# Editing a minibinder against an Agaricales thioesterase domain-containing protein

The target was a thioesterase domain-containing protein from Agaricales, or possibly one domain of it.

Target sequence: MASSTKDFDSGSGKELDISLEVSNIAGNASPDIKAFVANPLWIANSETSFAIKIAKNIVVTEVSILPKNEEPLKKEARVVCEMAVTEDMLNGGGKIHGGCSATLVDICTSYALIAYNMAVIGEATPSVSQAINMVYHSPADLGDKLKIVNTTMSVGARAMSARCEIWNASQHRLVASGTHITMQPSLPKSKL

Starting binder: SLEEELKRLEKEMEYIKEQMAKVKELGKKYKSDDPKIRKEHLKMLDEQYNQKKARYDEIKEILA

Modelled complex:
Amino acid sequence: MASSTKDFDSGSGKELDISLEVSNIAGNASPDIKAFVANPLWIANSETSFAIKIAKNIVVTEVSILPKNEEPLKKEARVVCEMAVTEDMLNGGGKIHGGCSATLVDICTSYALIAYNMAVIGEATPSVSQAINMVYHSPADLGDKLKIVNTTMSVGARAMSARCEIWNASQHRLVASGTHITMQPSLPKSKL
Amino acid sequence: SLEEELKRLEKEMEYIKEQMAKVKELGKKYKSDDPKIRKEHLKMLDEQYNQKKARYDEIKEILA
Repeated sequence: MASSTKDFDSGSGKELDISLEVSNIAGNASPDIKAFVANPLWIANSETSFAIKIAKNIVVTEVSILPKNEEPLKKEARVVCEMAVTEDMLNGGGKIHGGCSATLVDICTSYALIAYNMAVIGEATPSVSQAINMVYHSPADLGDKLKIVNTTMSVGARAMSARCEIWNASQHRLVASGTHITMQPSLPKSKL
Repeated sequence: SLEEELKRLEKEMEYIKEQMAKVKELGKKYKSDDPKIRKEHLKMLDEQYNQKKARYDEIKEILA
């Protein structure tokens, strides 16, 4: 009964629902790749998942598979996400918390890695985080619109990397940038 | 509590079923899409469902 109804999509774990309406997602990826990438279950599949309230507000707005400028026979995935800064994202000074920005880099670069793996390799590749490197450039205020741009850098047999830029589209400033390094889980301890 | 977890699992399993239906309907809407990608998407959803179902059945047995 809660089949396609909005009420089910708005529940606790149910509120991780990023719409599968791929017509609203820009970029050249196929509809199936767009739907796969935009599915929130990759990042959080329970109402008790870490940062679930933030994750459910992330909207994928573009999925593209592009030639690399420097090596046109090689490909990169570009995934753009958008969200507004909400109260639960703020530090004590009323600005986006640095830990929140790092969480956005973690989540959103993973969307780009997923897009690359599905479009170029054709299957999901399990991975665990090895490193997230952050640079904080400027603040973002409650209600500011964030544009979060993610691009895969290297996808090899054992290691994958992507970069992220978080832009304040309301104030036209770079908020933060980061790099996410992941590896196949068959290696010794990967993430703490 | 176990009763609260059971209710949560029911909702999450139902949500996954709805997502599977949406993914299947996507193939009808666009026609010329990549059925291999759609199959992989459905496989991922089915695996998540089965993990939750296993925990659900475990709790039902405990509470029986």

All structures and binding effects described here were computed, so however plausible, they remain unmeasured predictions.

## Glu12His and Lys36Glu

The binder carrying Glu12His and Lys36Glu was predicted to bind far more weakly than the start, which remained the running best. Glu12 had hydrogen-bonded to target Ser46 and the Glu47 backbone, while Lys36 only grazed target Gly122. The mutant could not be placed reliably, so losing those bonds was only a possible cause.

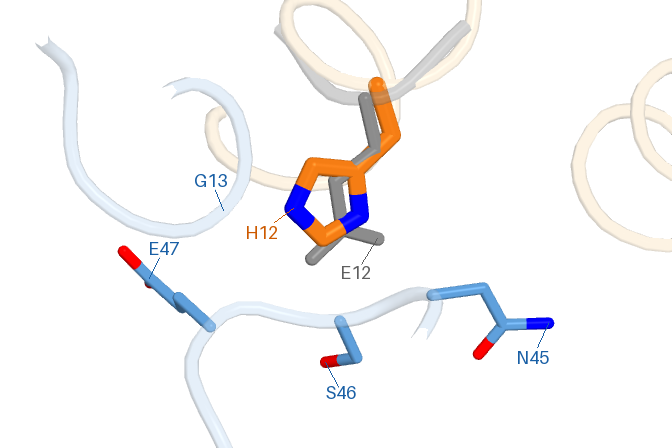
Glu12His overlaid on the earlier pose near target Ser46 and Glu47, with the old side chain gray, the new one orange and target residues blue. Dashes in these pictures mark polar contacts in a single prediction; the discussion ignores those that don't recur across predictions.

## Glu18Lys and His41Phe

Glu18Lys with His41Phe was predicted to bind more weakly. Lys18 gained salt bridges to target Glu15 and Asp17. Phe41 packed against target Ile18, Ala35, Phe36 and Asn39, but could not make histidine's hydrogen bond to Asn39. Binder Gln48 also lost its bond to the target Leu41 backbone. These polar losses may have outweighed the gains.

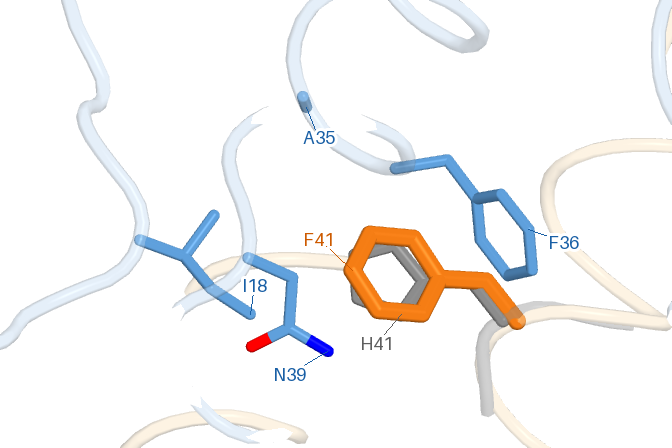
His41Phe beside target Ile18, Ala35, Phe36 and Asn39.

## Glu12Asp and Tyr15Phe

Glu12Asp and Tyr15Phe left predicted binding about the same and were not kept. The shorter Asp12 still touched target Ser46 but lost glutamate's hydrogen bonds. Phe15 stayed against target Leu41 and traded Asp17 for Pro40. Neither those bonds nor the tyrosine hydroxyl seemed essential here, although the edits could have offset each other.

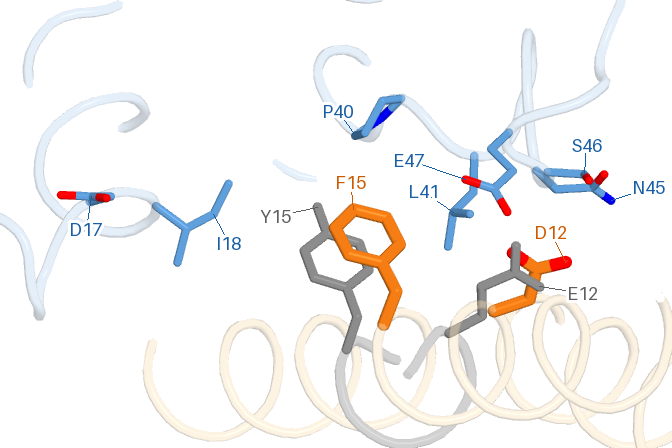
Tyr15Phe and Glu12Asp near target Asp17, Pro40, Leu41 and Ser46.

## Arg38Ala and Glu40Arg

With Arg38Ala and Glu40Arg, the mutant was predicted to bind much more weakly. Arg38 had formed a salt bridge with target Asp32, and Glu40 had rested against target Met118 and Glu123. No dependable complex emerged. Alanine could not replace the salt bridge, but its effect was not separated from that of Arg40.

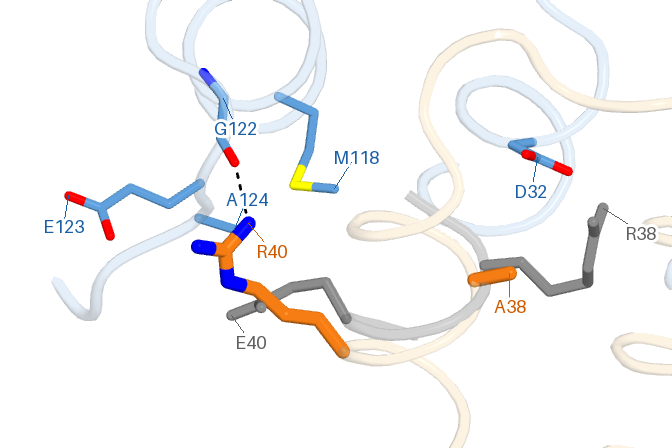
Arg38Ala and Glu40Arg with target Asp32, Met118 and Glu123.

## Glu12Asp and Val23Ala

Pairing Glu12Asp with Val23Ala weakened predicted binding. Asp12 only brushed target Asn45 and Ser46, and Ala23 lost valine's light contact with target Leu20, although binder Ile16 gained packing against target Leu41. Since Asp12 had been tolerated alongside Phe15, suspicion fell tentatively on the smaller side chain at position 23.

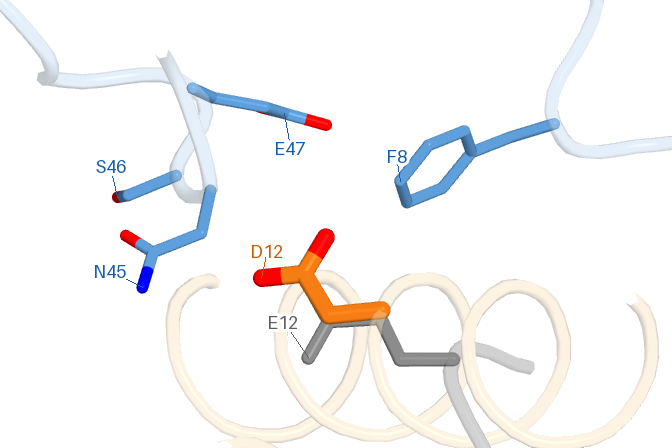
Glu12Asp near target Asn45, Ser46 and Glu47.

## Tyr30Gly and Ile37Tyr

The Tyr30Gly and Ile37Tyr mutant was predicted to bind far more weakly, and its placement was uncertain. Tyr30 had covered target Val22 and Pro31, while Ile37 had nestled against target Asp32, Ile33 and Met118. Glycine removed a packing surface, and a bulky tyrosine may have crowded the isoleucine's site.

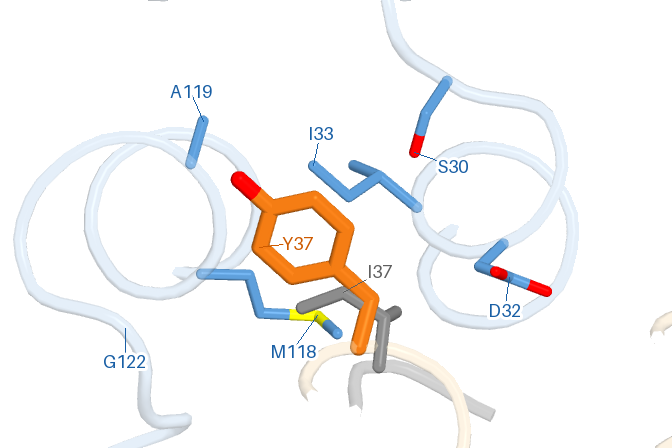
Ile37Tyr among target Asp32, Ile33 and Met118.

## Glu18Gln and Glu40Asn

Glu18Gln plus Glu40Asn was predicted to bind more tightly and became the running best. Position 18 made no lasting contact before or after. Asn40 exchanged packing against target Met118 and Glu123 for a hydrogen bond to the Gly122 backbone. Along the second helix, binder His41 and Leu45 gained contact with target Trp42, and binder Met44 with target Ala124. Shedding negative charge near acidic target residues may also have helped.

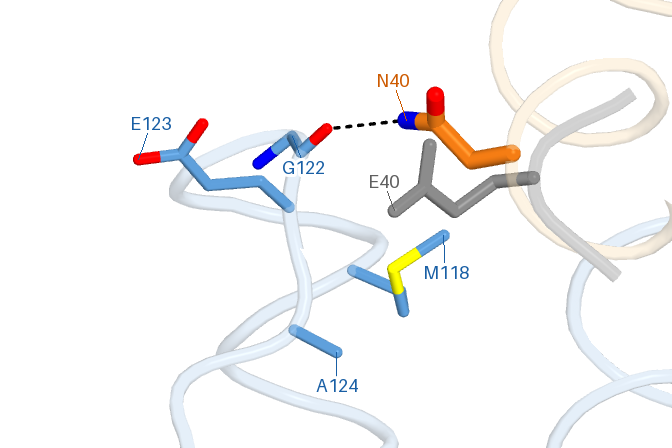
Glu40Asn beside target Met118, Gly122 and Glu123.

## Tyr30Glu and His41Gln

Adding Tyr30Glu and His41Gln gave a mutant predicted to bind much more weakly than the new running best. Tyr30 had lain against target Pro31. His41 had contacted target Ala35, Phe36 and Trp42 while hydrogen-bonding to Asn39. No trustworthy arrangement was found, but flexible polar side chains were plausibly poor substitutes for these rings.

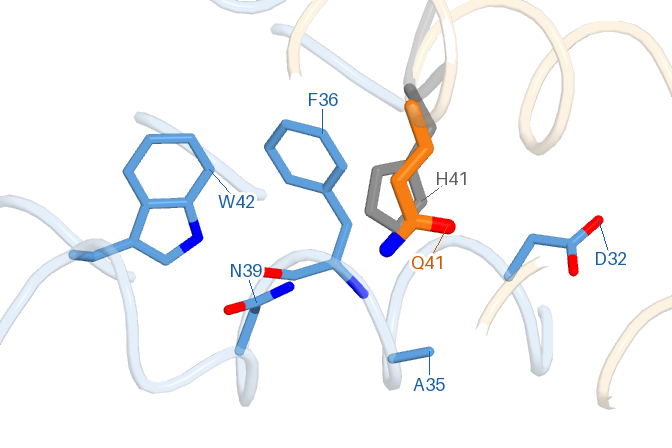
His41Gln with target Ala35, Phe36, Asn39 and Trp42.

## Lys22Gln and Lys43Ala

Lys22Gln and Lys43Ala together made predicted binding weaker. Lys22 had packed against target Leu20, whereas Gln22 merely skimmed target Asp17, Ile18 and Ser19. Position 43 had no stable contact either way. Binder Gln19 gained a hydrogen bond to target Asn39, but the recently acquired packing against target Trp42 and Ala124 disappeared, perhaps the costlier change.

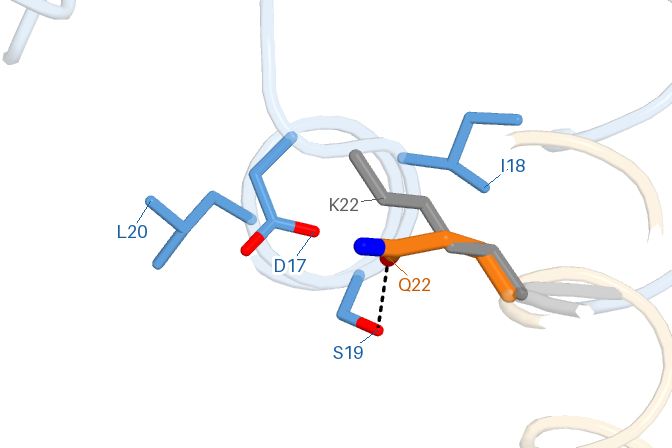
Lys22Gln near target Asp17, Ile18, Ser19 and Leu20.

## Gln18Glu and Leu45Pro

Gln18Glu with Leu45Pro was predicted to bind far more weakly. Position 18 still lacked a steady partner. Pro45 kept leucine's contact with target Trp42 and added Phe36, but the binder shifted, and its Ile37 left target Asp32 and Ile33. Proline, which lacks a backbone amide hydrogen, probably disturbed the second helix.

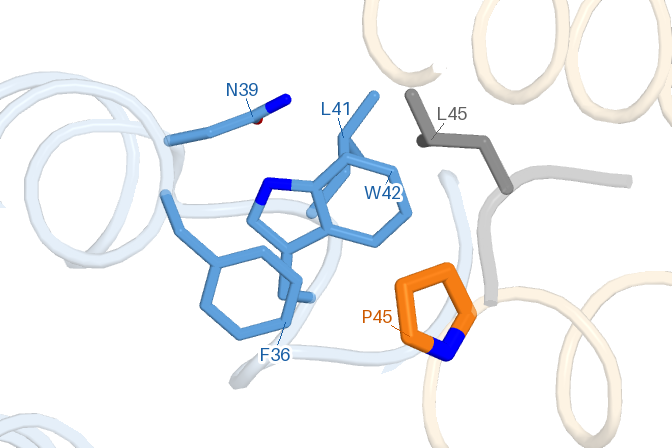
Leu45Pro beside target Phe36 and Trp42.

## Ile37Ala and His41Phe

For Ile37Ala and His41Phe, the prediction was much weaker binding, with no convincing docked structure. Alanine offered little to replace isoleucine's packing against target Asp32, Ile33 and Met118, and phenylalanine could not hydrogen-bond to target Asn39. The earlier Phe41 mutant had suffered less, hinting that trimming Ile37 added a cost.

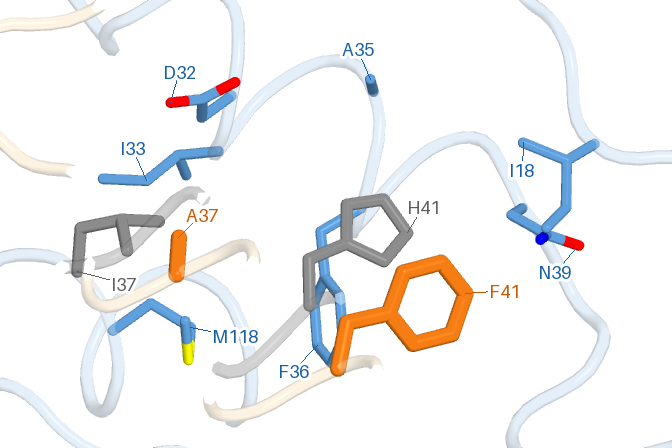
Ile37Ala and His41Phe near target Ile33, Phe36, Asn39 and Met118.

## Lys11Arg and Gln19His

The Lys11Arg and Gln19His mutant was predicted to bind far more tightly, and both edits joined the running best. Lys11 had only grazed target Phe8, whereas Arg11 formed a salt bridge with target Glu47. His19 kept glutamine's contact with target Ile18, added Leu16, Asn39 and Asn45, and hydrogen-bonded to Asn45. A ring able to both pack and hydrogen-bond seemed well suited to this mixed patch.

The binder also shifted. Its Tyr15 left target Leu41 for Asn45 and Glu47, hydrogen-bonding to the latter, while its Glu12 lost the bond to target Ser46. Neither edit could be credited alone.

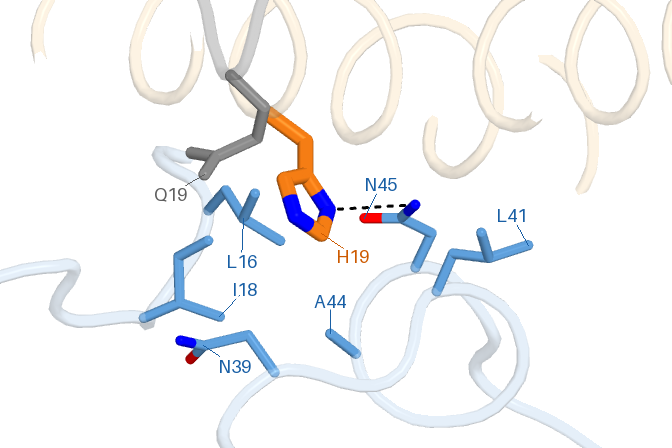
Gln19His among target Leu16, Ile18, Asn39 and Asn45.

## Glu12Thr and Gln51Met

Glu12Thr and Gln51Met sharply weakened predicted binding and left the pose unresolved. Despite their like charges, binder Glu12 had hydrogen-bonded to target Glu47 through that residue's backbone. Gln51 had leaned on target Trp42. Threonine's short reach and lower helix propensity might have hurt, but so might the methionine.

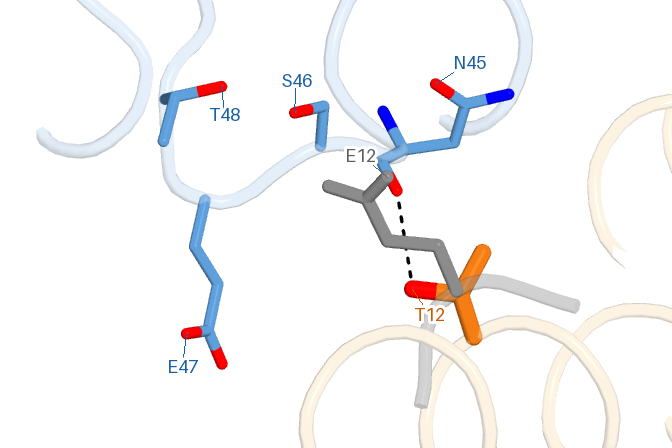
Glu12Thr near target Ser46 and Glu47.

## Arg11Leu and Ile16Asn

With Arg11Leu and Ile16Asn, the binder was predicted to bind much more weakly and could not be positioned with confidence. Leucine had no charge to sustain the salt bridge to target Glu47, and asparagine replaced a hydrophobic side chain that had packed against target Asn45. Either loss could have mattered.

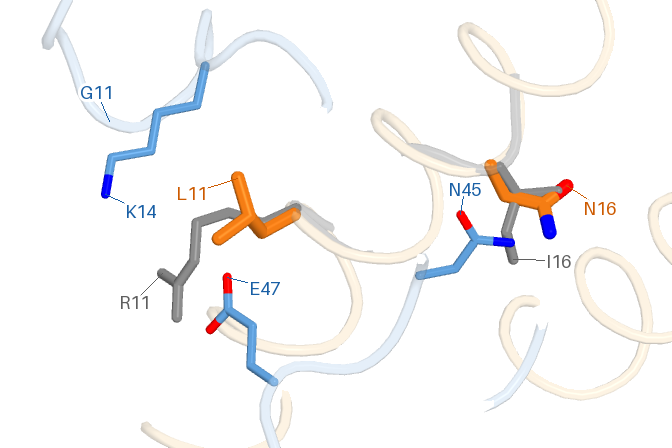
Arg11Leu and Ile16Asn overlaid on the earlier pose near target Asn45 and Glu47.

## Arg38Lys and Gln48Pro

Arg38Lys plus Gln48Pro was predicted to bind far more weakly. Lys38 kept the charge but lost the salt bridge to target Asp32. Pro48 gave up packing against target Leu41 and Trp42, along with hydrogen bonds to Asn45 and the Leu41 backbone. The pose shifted, possibly through helix distortion, and binder Tyr15 lost target Asn45 and Glu47.

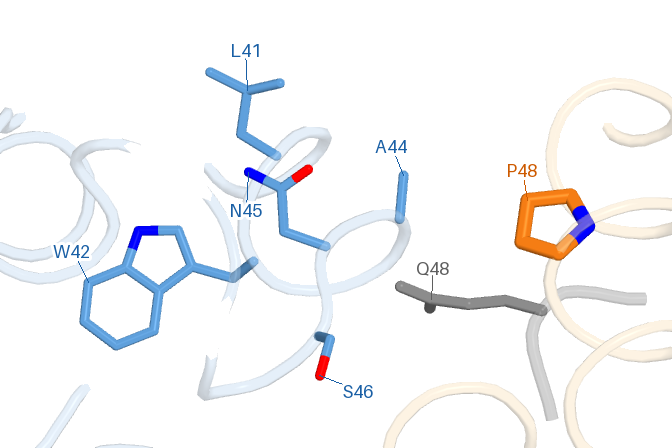
Gln48Pro beside target Leu41, Trp42 and Asn45.

## Leu26Val and Pro35Lys

Leu26Val and Pro35Lys produced a mutant predicted to bind more tightly, and both were kept. Leu26 had only brushed target Leu20, Pro31, Asp32 and Ala35, while the smaller Val26 settled against Pro31 and Ala35. Binder Tyr30 and Ser32 gained packing against target Ser23 and Pro31, respectively. Binder position 35 made no lasting contact in either form, so any contribution was presumably indirect.

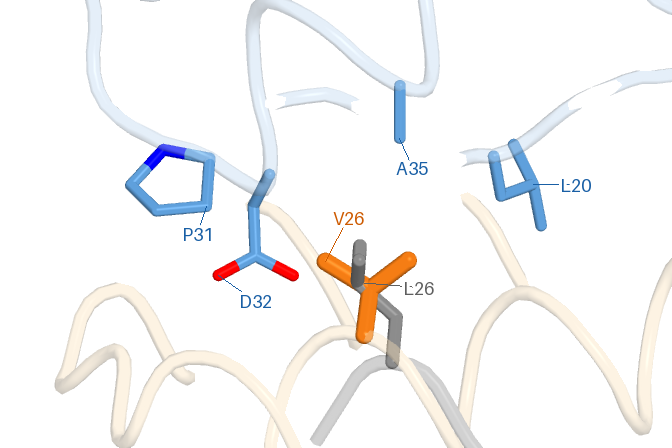
Leu26Val near target Leu20, Pro31, Asp32 and Ala35.

## The resulting design and what the target wanted

The overall best carried Lys11Arg, Glu18Gln, Gln19His, Leu26Val, Pro35Lys and Glu40Asn. It was predicted to bind far more tightly than the start, with a confidently modelled interface.

Final binder: SLEEELKRLEREMEYIKQHMAKVKEVGKKYKSDDKKIRKNHLKMLDEQYNQKKARYDEIKEILA

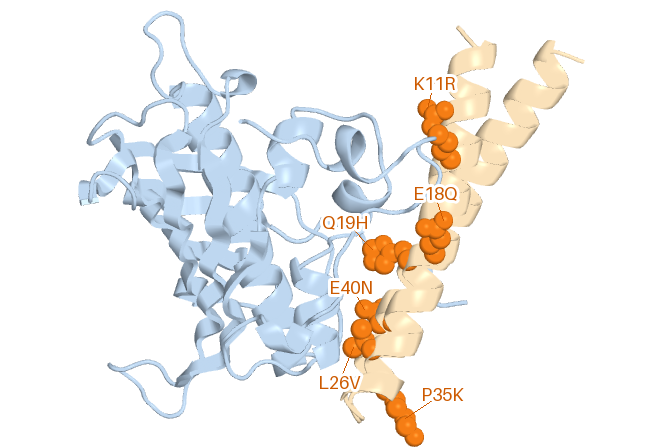
The final complex, with the target pale blue, the binder pale orange and side chains differing from the start as orange spheres.

Because edits came in pairs, individual preferences remained inferences. On the binder's first helix, the predictions favored a positive Arg11 and an aromatic Tyr15 against target Glu47, and a hydrogen-bonding His19 at target Asn45. They also favored a long Lys22 along target Ile18 and Leu20, with a compact Val26 and an aromatic Tyr30 around target Pro31.

On the second helix, they favored a branched, hydrophobic Ile37 against target Met118, Arg38 paired with target Asp32, a neutral Asn40, His41 against target Phe36, and Gln48 hydrogen-bonding to target Leu41 and Asn45. They disfavored mutants with proline at binder positions 45 or 48, histidine or threonine at 12, a much smaller or larger residue at 37, or replacements for Tyr30, Arg38 or His41.